Researcher: This site mixes aromatic rings and a methionine with charged side chains and exposed backbone, so a binder has to cover greasy surface while satisfying the polar groups beside it. The target is an MmcQ/YjbR family DNA-binding protein from Galliscardovia ingluviei.

Target sequence: MDFIALAKQIAQELPAAEIYPFADRWDAARVREKWFALFTEHQGNAIINLKADPADAKLLCETYEGITPGYHMNKKHWISVYAHKDVNDQLLRELIIDSYLNVVASLPKAMQPVHPERFARESSSPQSVL

Starting nanobody, numbered sequentially along the chain: DVQLVESGGGLVQPGGSLRLSCAASGRTVSDYNMGWFRQAPGKEREFVVAILADGYTVDAVSLEGRFTISRDNAKNTVYLQINSLRPEDTAVYYCASGDPDLDLGILQPDGVDYWGQGTLVTVSS

Modeller: Every structure here, and every gain, loss or tie, is a computational estimate rather than a measurement. The nanobody's CDR2 meets target D24, W26 and H72, while framework V61 rests on target P21 and A23. CDR3 covers target F22, W26, E33 to W35 and the H72 to N74 loop.

Researcher: In CDR3, D101 makes a backbone hydrogen bond with target N74. Is the D101→E variant predicted to bind worse than the starting design?

Modeller: No, it is equivalent, so D101 stays. Glutamate only grazes target M73 and N74, suggesting that the hydrogen bond is dispensable when the charge is kept.

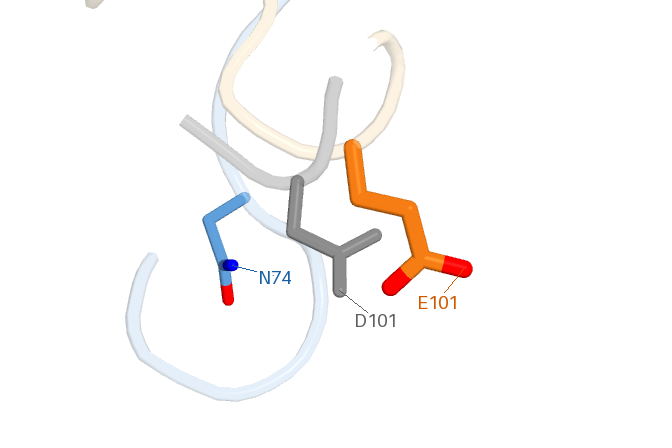
D101→E beside target N74, with the old side chain gray, the new one orange and target residues blue. Only one of the repeated predictions is pictured each time, with dashes for its possible hydrogen bonds; a bond that most other predictions lack is treated as absent in the text.

Researcher: D54 in CDR2 just brushes target H72. Does D54→M leave predicted binding intact?

Modeller: No, it impairs it severely, and no reliable pose emerges. So slight a contact doesn't explain that; aspartate may help shape the loop.

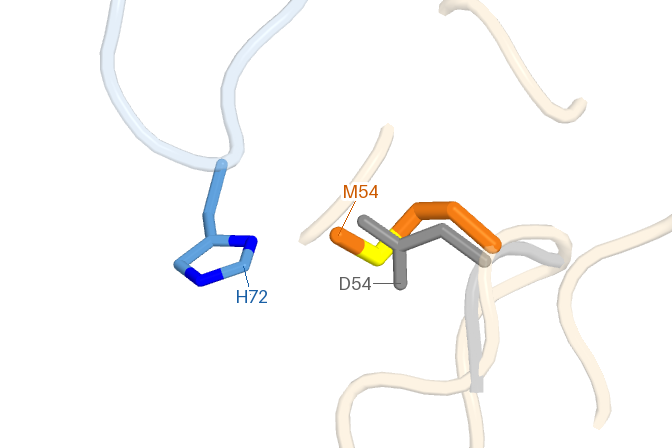
D54→M laid onto the earlier design's pose, near target H72.

Researcher: G105 in CDR3 skims target W35. True or false: G105→E strengthens modelled binding.

Modeller: True, and this becomes the working design. Glutamate lies against target M73, probably covering with its methylenes a surface that glycine leaves bare.

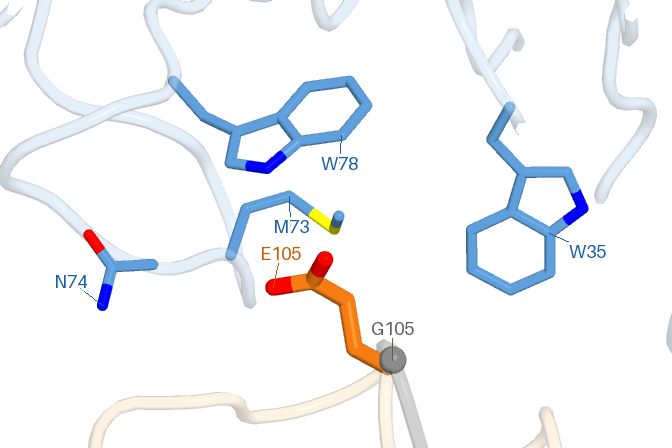
G105→E among target W35, M73, N74 and W78.

Researcher: Y56 in CDR2 hydrogen-bonds to target W26 and leans on H72, while L102 in CDR3 grazes target N74. How does Y56→F with L102→G change things?

Modeller: It leaves predicted binding about as is, and neither swap is kept. F56 retains H72 without the hydrogen bond, and G102 still grazes N74. Binder E105 leaves M73, but binder D59 escapes the like charge of target D24, so effects may cancel.

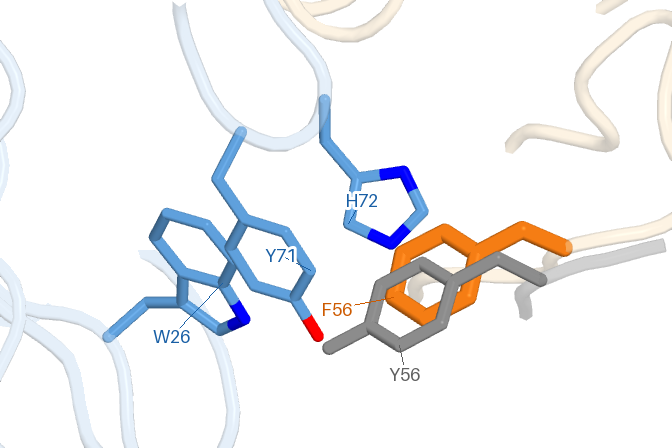
Y56→F, from the paired swap, with target W26, Y71 and H72.

Researcher: Is Y56→F alone, removing the hydroxyl that bonds to target W26, an improvement over the working design?

Modeller: No, it's a predicted step backward. The ring packs against W26 and H72, and binder V61 gains target D24, but the working design's salt bridge from binder D103 to target K75 disappears. The hydroxyl probably helps, and L102→G may have offset its loss.

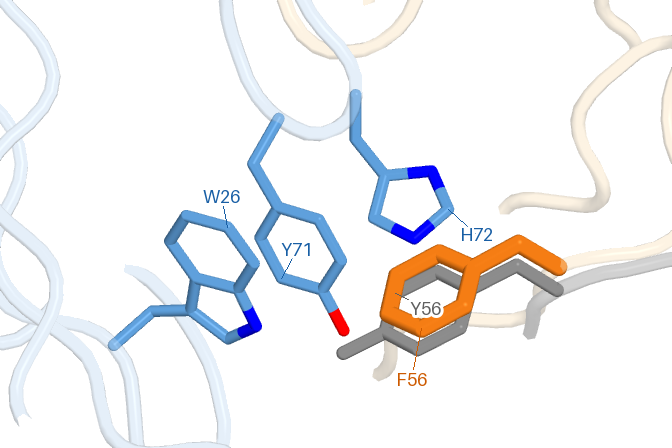
Y56→F with target W26, Y71 and H72.

Researcher: Back to D101 and its backbone bond with target N74. What's the likely effect of D101→Y?

Modeller: Likely a loss in binding. Tyrosine hardly reaches N74. Glutamate gives up the same bond harmlessly, so the ring's bulk or the missing charge is the likelier cause.

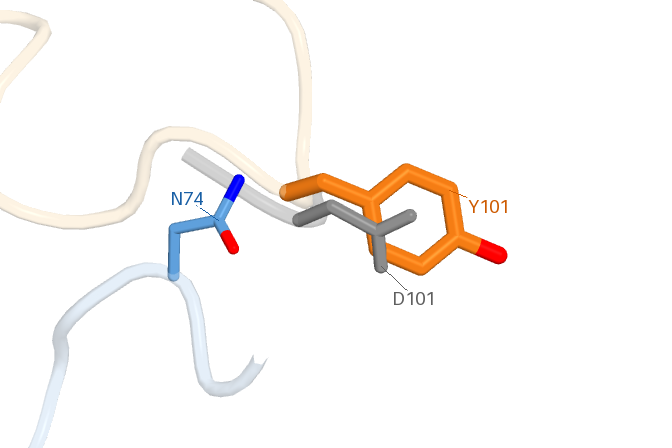
D101→Y beside target N74.

Researcher: Q108 in CDR3 hydrogen-bonds to the backbone of target E33 and rests on W35. Is Q108→M worse when paired with Y56→F, at the W26 and H72 contact?

Modeller: Yes, it is predicted to be worse. M108 keeps W35 and F56 keeps H72, but both hydrogen bonds go, as does binder D59's backbone bond with target D24. Y56→F already costs something alone, so methionine's share is unclear.

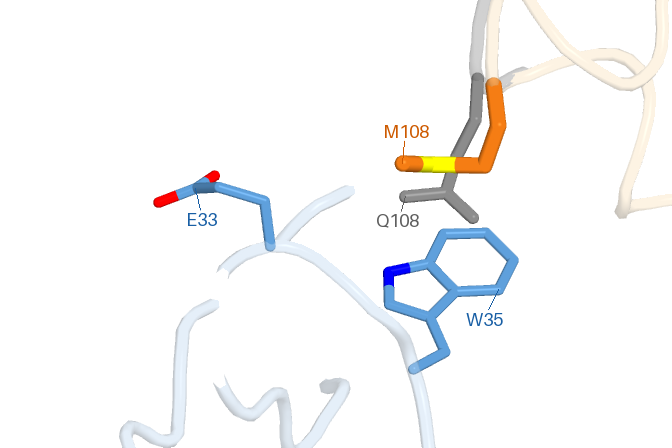
Q108→M with target E33 and W35.

Researcher: Does Q108→H, at that same E33 and W35 contact, leave binding intact?

Modeller: No, the prediction is weaker binding. Histidine preserves the bond to E33 but loses the packing on W35. Glutamine's flexible chain and amide seem able to do both jobs.

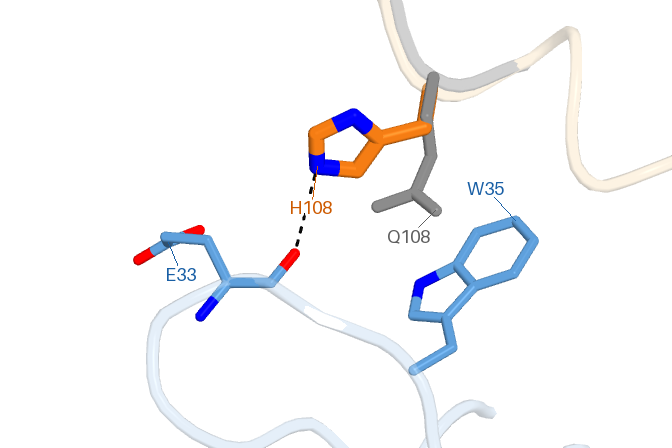
Q108→H with target E33 and W35.

Researcher: True or false: Y56→Q, replacing the ring that meets target W26 and H72, strengthens binding.

Modeller: False; predicted binding gets much weaker, with no dependable pose. An amide can hydrogen-bond, but presumably cannot replace a flat ring against H72.

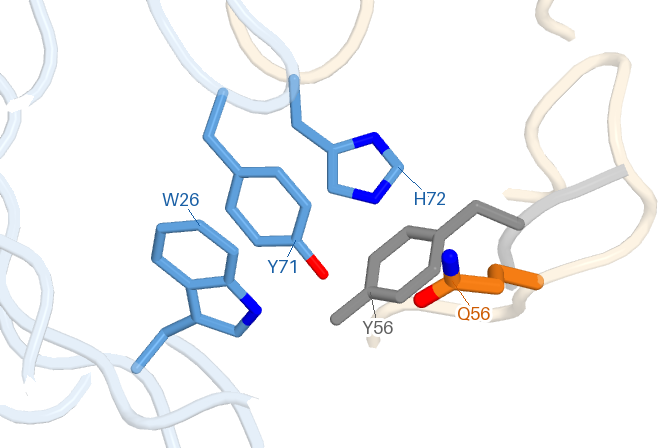
Y56→Q with target W26, Y71 and H72.

Researcher: E105 lies against target M73. How does E105→V change binding?

Modeller: It erodes predicted binding. Valine only skims target W35 and M73, and the binder's D103 bridge to K75 is lost. Reach seems to matter more here than greasiness.

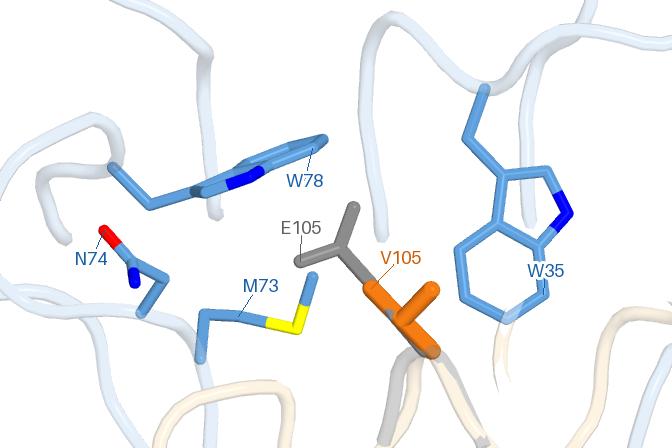
E105→V among target W35, M73, N74 and W78.

Researcher: Y56→N with Q108→R alters both the W26 and H72 contact and the E33 and W35 contact. Is that an improvement?

Modeller: No, it's a large predicted step backward, without a trustworthy pose. Losing the ring could suffice, and arginine might be repelled by target K34, but the two cannot be separated.

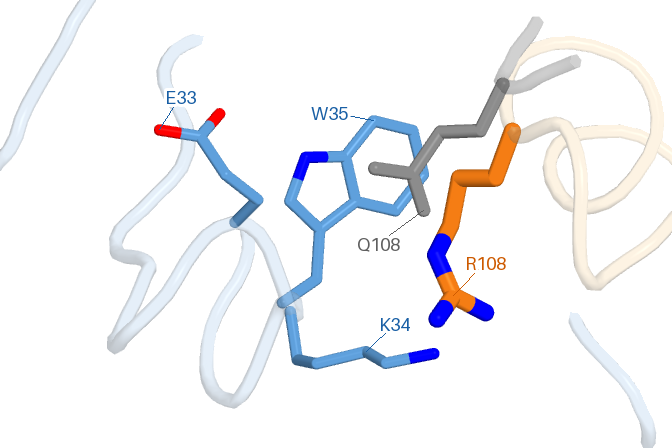
Q108→R, from the paired swap, with target E33, K34 and W35.

Researcher: What's the likely effect of Y56→E, putting an acid where the ring meets target W26 and H72?

Modeller: Likely a loss. Glutamate packs and hydrogen-bonds with H72, which may be why it fares less badly than glutamine. But the W26 bond goes, and CDR3 loses contacts with target M73, N74 and K75.

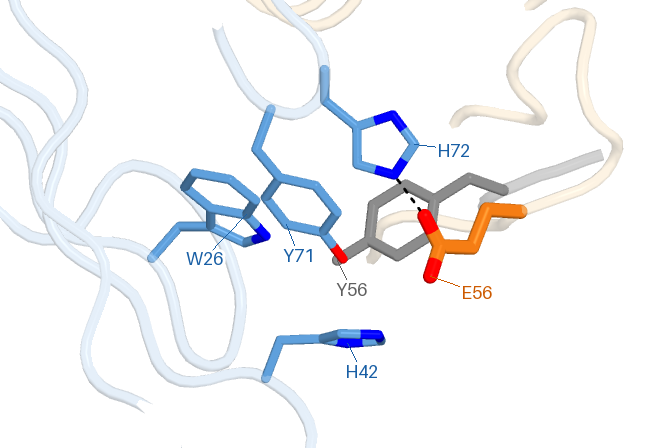
Y56→E with target W26, H42, Y71 and H72.

Researcher: Is E105→D, shortening the side chain on target M73, worse than the working design?

Modeller: Yes, it is worse in the predictions. Aspartate makes no lasting contact. Binder Y56 gains packing on W26, but the bonds from D101 to target N74 and Q108 to target E33 vanish. The charge is unchanged, which points to length.

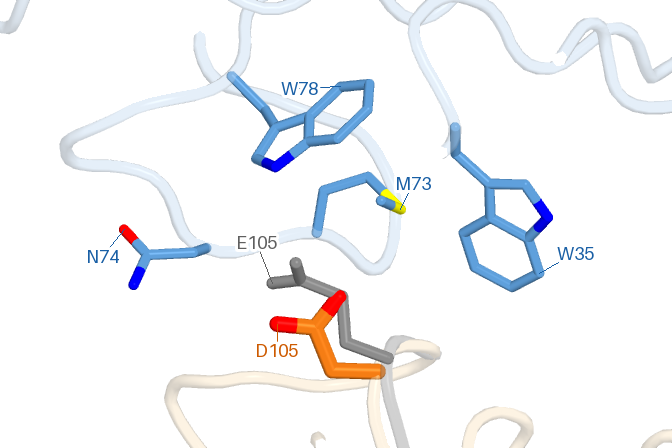
E105→D among target W35, M73, N74 and W78.

Researcher: L107 in CDR3 packs against target F22 and W35. Does L107→P leave binding intact?

Modeller: No, predicted binding falls sharply, and no convincing pose is found. Proline restricts the backbone and removes its amide hydrogen, which may distort the loop.

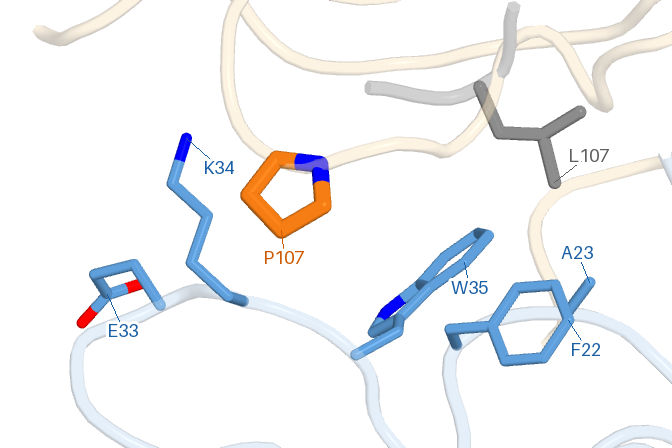
L107→P laid onto the earlier design's pose, with target F22, A23, E33, K34 and W35.

Researcher: True or false: L107→A, between those same two rings, strengthens binding.

Modeller: True, predicted binding improves greatly, and the working design takes this swap. Alanine still touches F22 and W35. Framework F47 and V61 now pack on F22, and V61 forms a backbone hydrogen bond with it, while binder D59 loses both its bond and its repulsion with target D24. Leucine probably holds the framework away from F22.

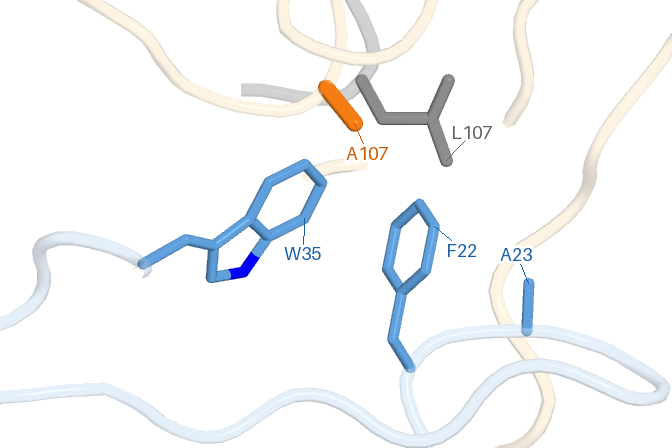
L107→A with target F22, A23 and W35.

Researcher: In CDR3, P100 has no stable target contact, while D103 packs on target H72 and M73 and pairs with K75. How does P100→K with D103→G change binding?

Modeller: It boosts predicted binding, and both swaps join the working design. K100 makes no lasting contact, and G103 only brushes target H72 to N74. Binder L52 packs on H72, L104 gains W35, and E105 bonds to the N74 backbone while losing packing on W78. A more flexible loop may settle better despite losing the salt bridge, though neither swap can be credited alone.

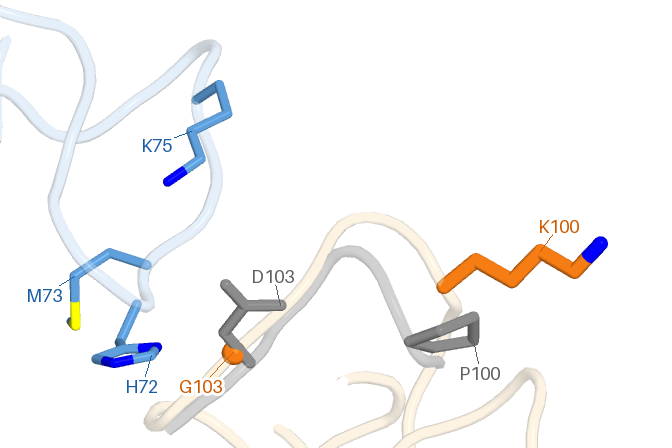
D103→G and P100→K with target H72, M73 and K75.

Researcher: A107 touches target F22 and W35. Is A107→Y an improvement?

Modeller: No, it's a predicted step backward. Tyrosine contacts both rings, and binder Y56 and V58 gain packing on target W26 and A23. But F47's packing and V61's backbone bond with F22 are lost, again suggesting that bulk pushes the framework away.

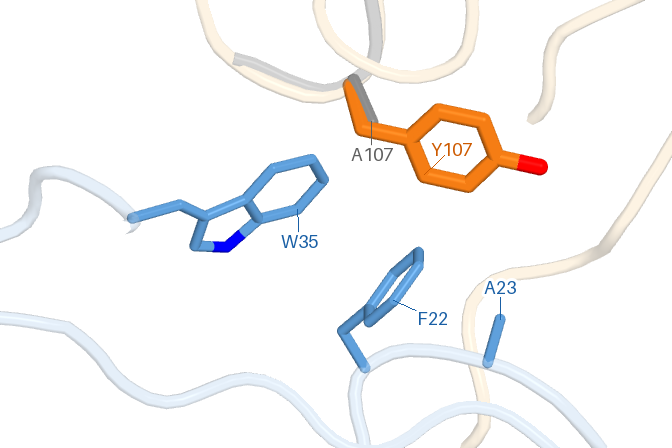
A107→Y with target F22, A23 and W35.

Researcher: Which design comes out best overall?

Modeller: The one carrying P100→K, D103→G, G105→E and L107→A. It is predicted to bind far better than the start, with a confidently modelled interface.

Final sequence: DVQLVESGGGLVQPGGSLRLSCAASGRTVSDYNMGWFRQAPGKEREFVVAILADGYTVDAVSLEGRFTISRDNAKNTVYLQINSLRPEDTAVYYCASGDKDLGLEIAQPDGVDYWGQGTLVTVSS

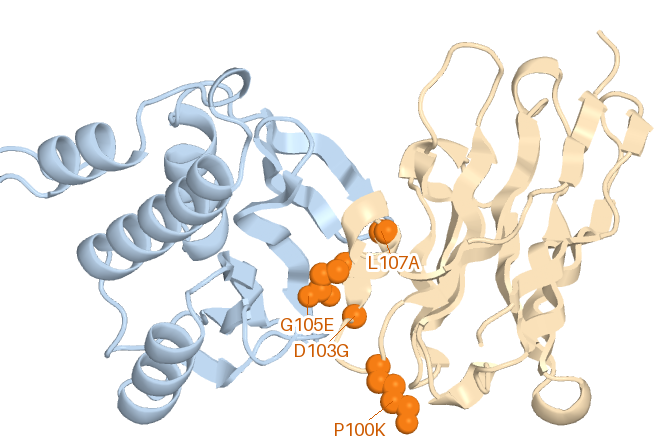
The final complex, with the target pale blue, the binder pale orange and the changed side chains as orange spheres.

Researcher: So what does this target want from a binder?

Modeller: The predictions favor a small side chain at binder 107, apparently letting F47, V58 and V61 close around target F22. They favor tyrosine at 56, with its ring on target H72 and its hydroxyl to W26. At 105 they favor glutamate, long enough to cover target M73 and hydrogen-bond with N74 and W78. At 108 they favor glutamine, which combines packing on target W35 with bonds to the target backbone.

Binder L104 supplies a hydrophobic core against target W26, W35, H72 and M73, and D110 pairs with target K34, though neither is varied here. An acid suits 101, while the salt bridge from 103 appears expendable, at least alongside K100. The predictions disfavor proline or bulk at 107, short side chains at 105, losing the ring at 56, tyrosine at 101 and methionine at 54.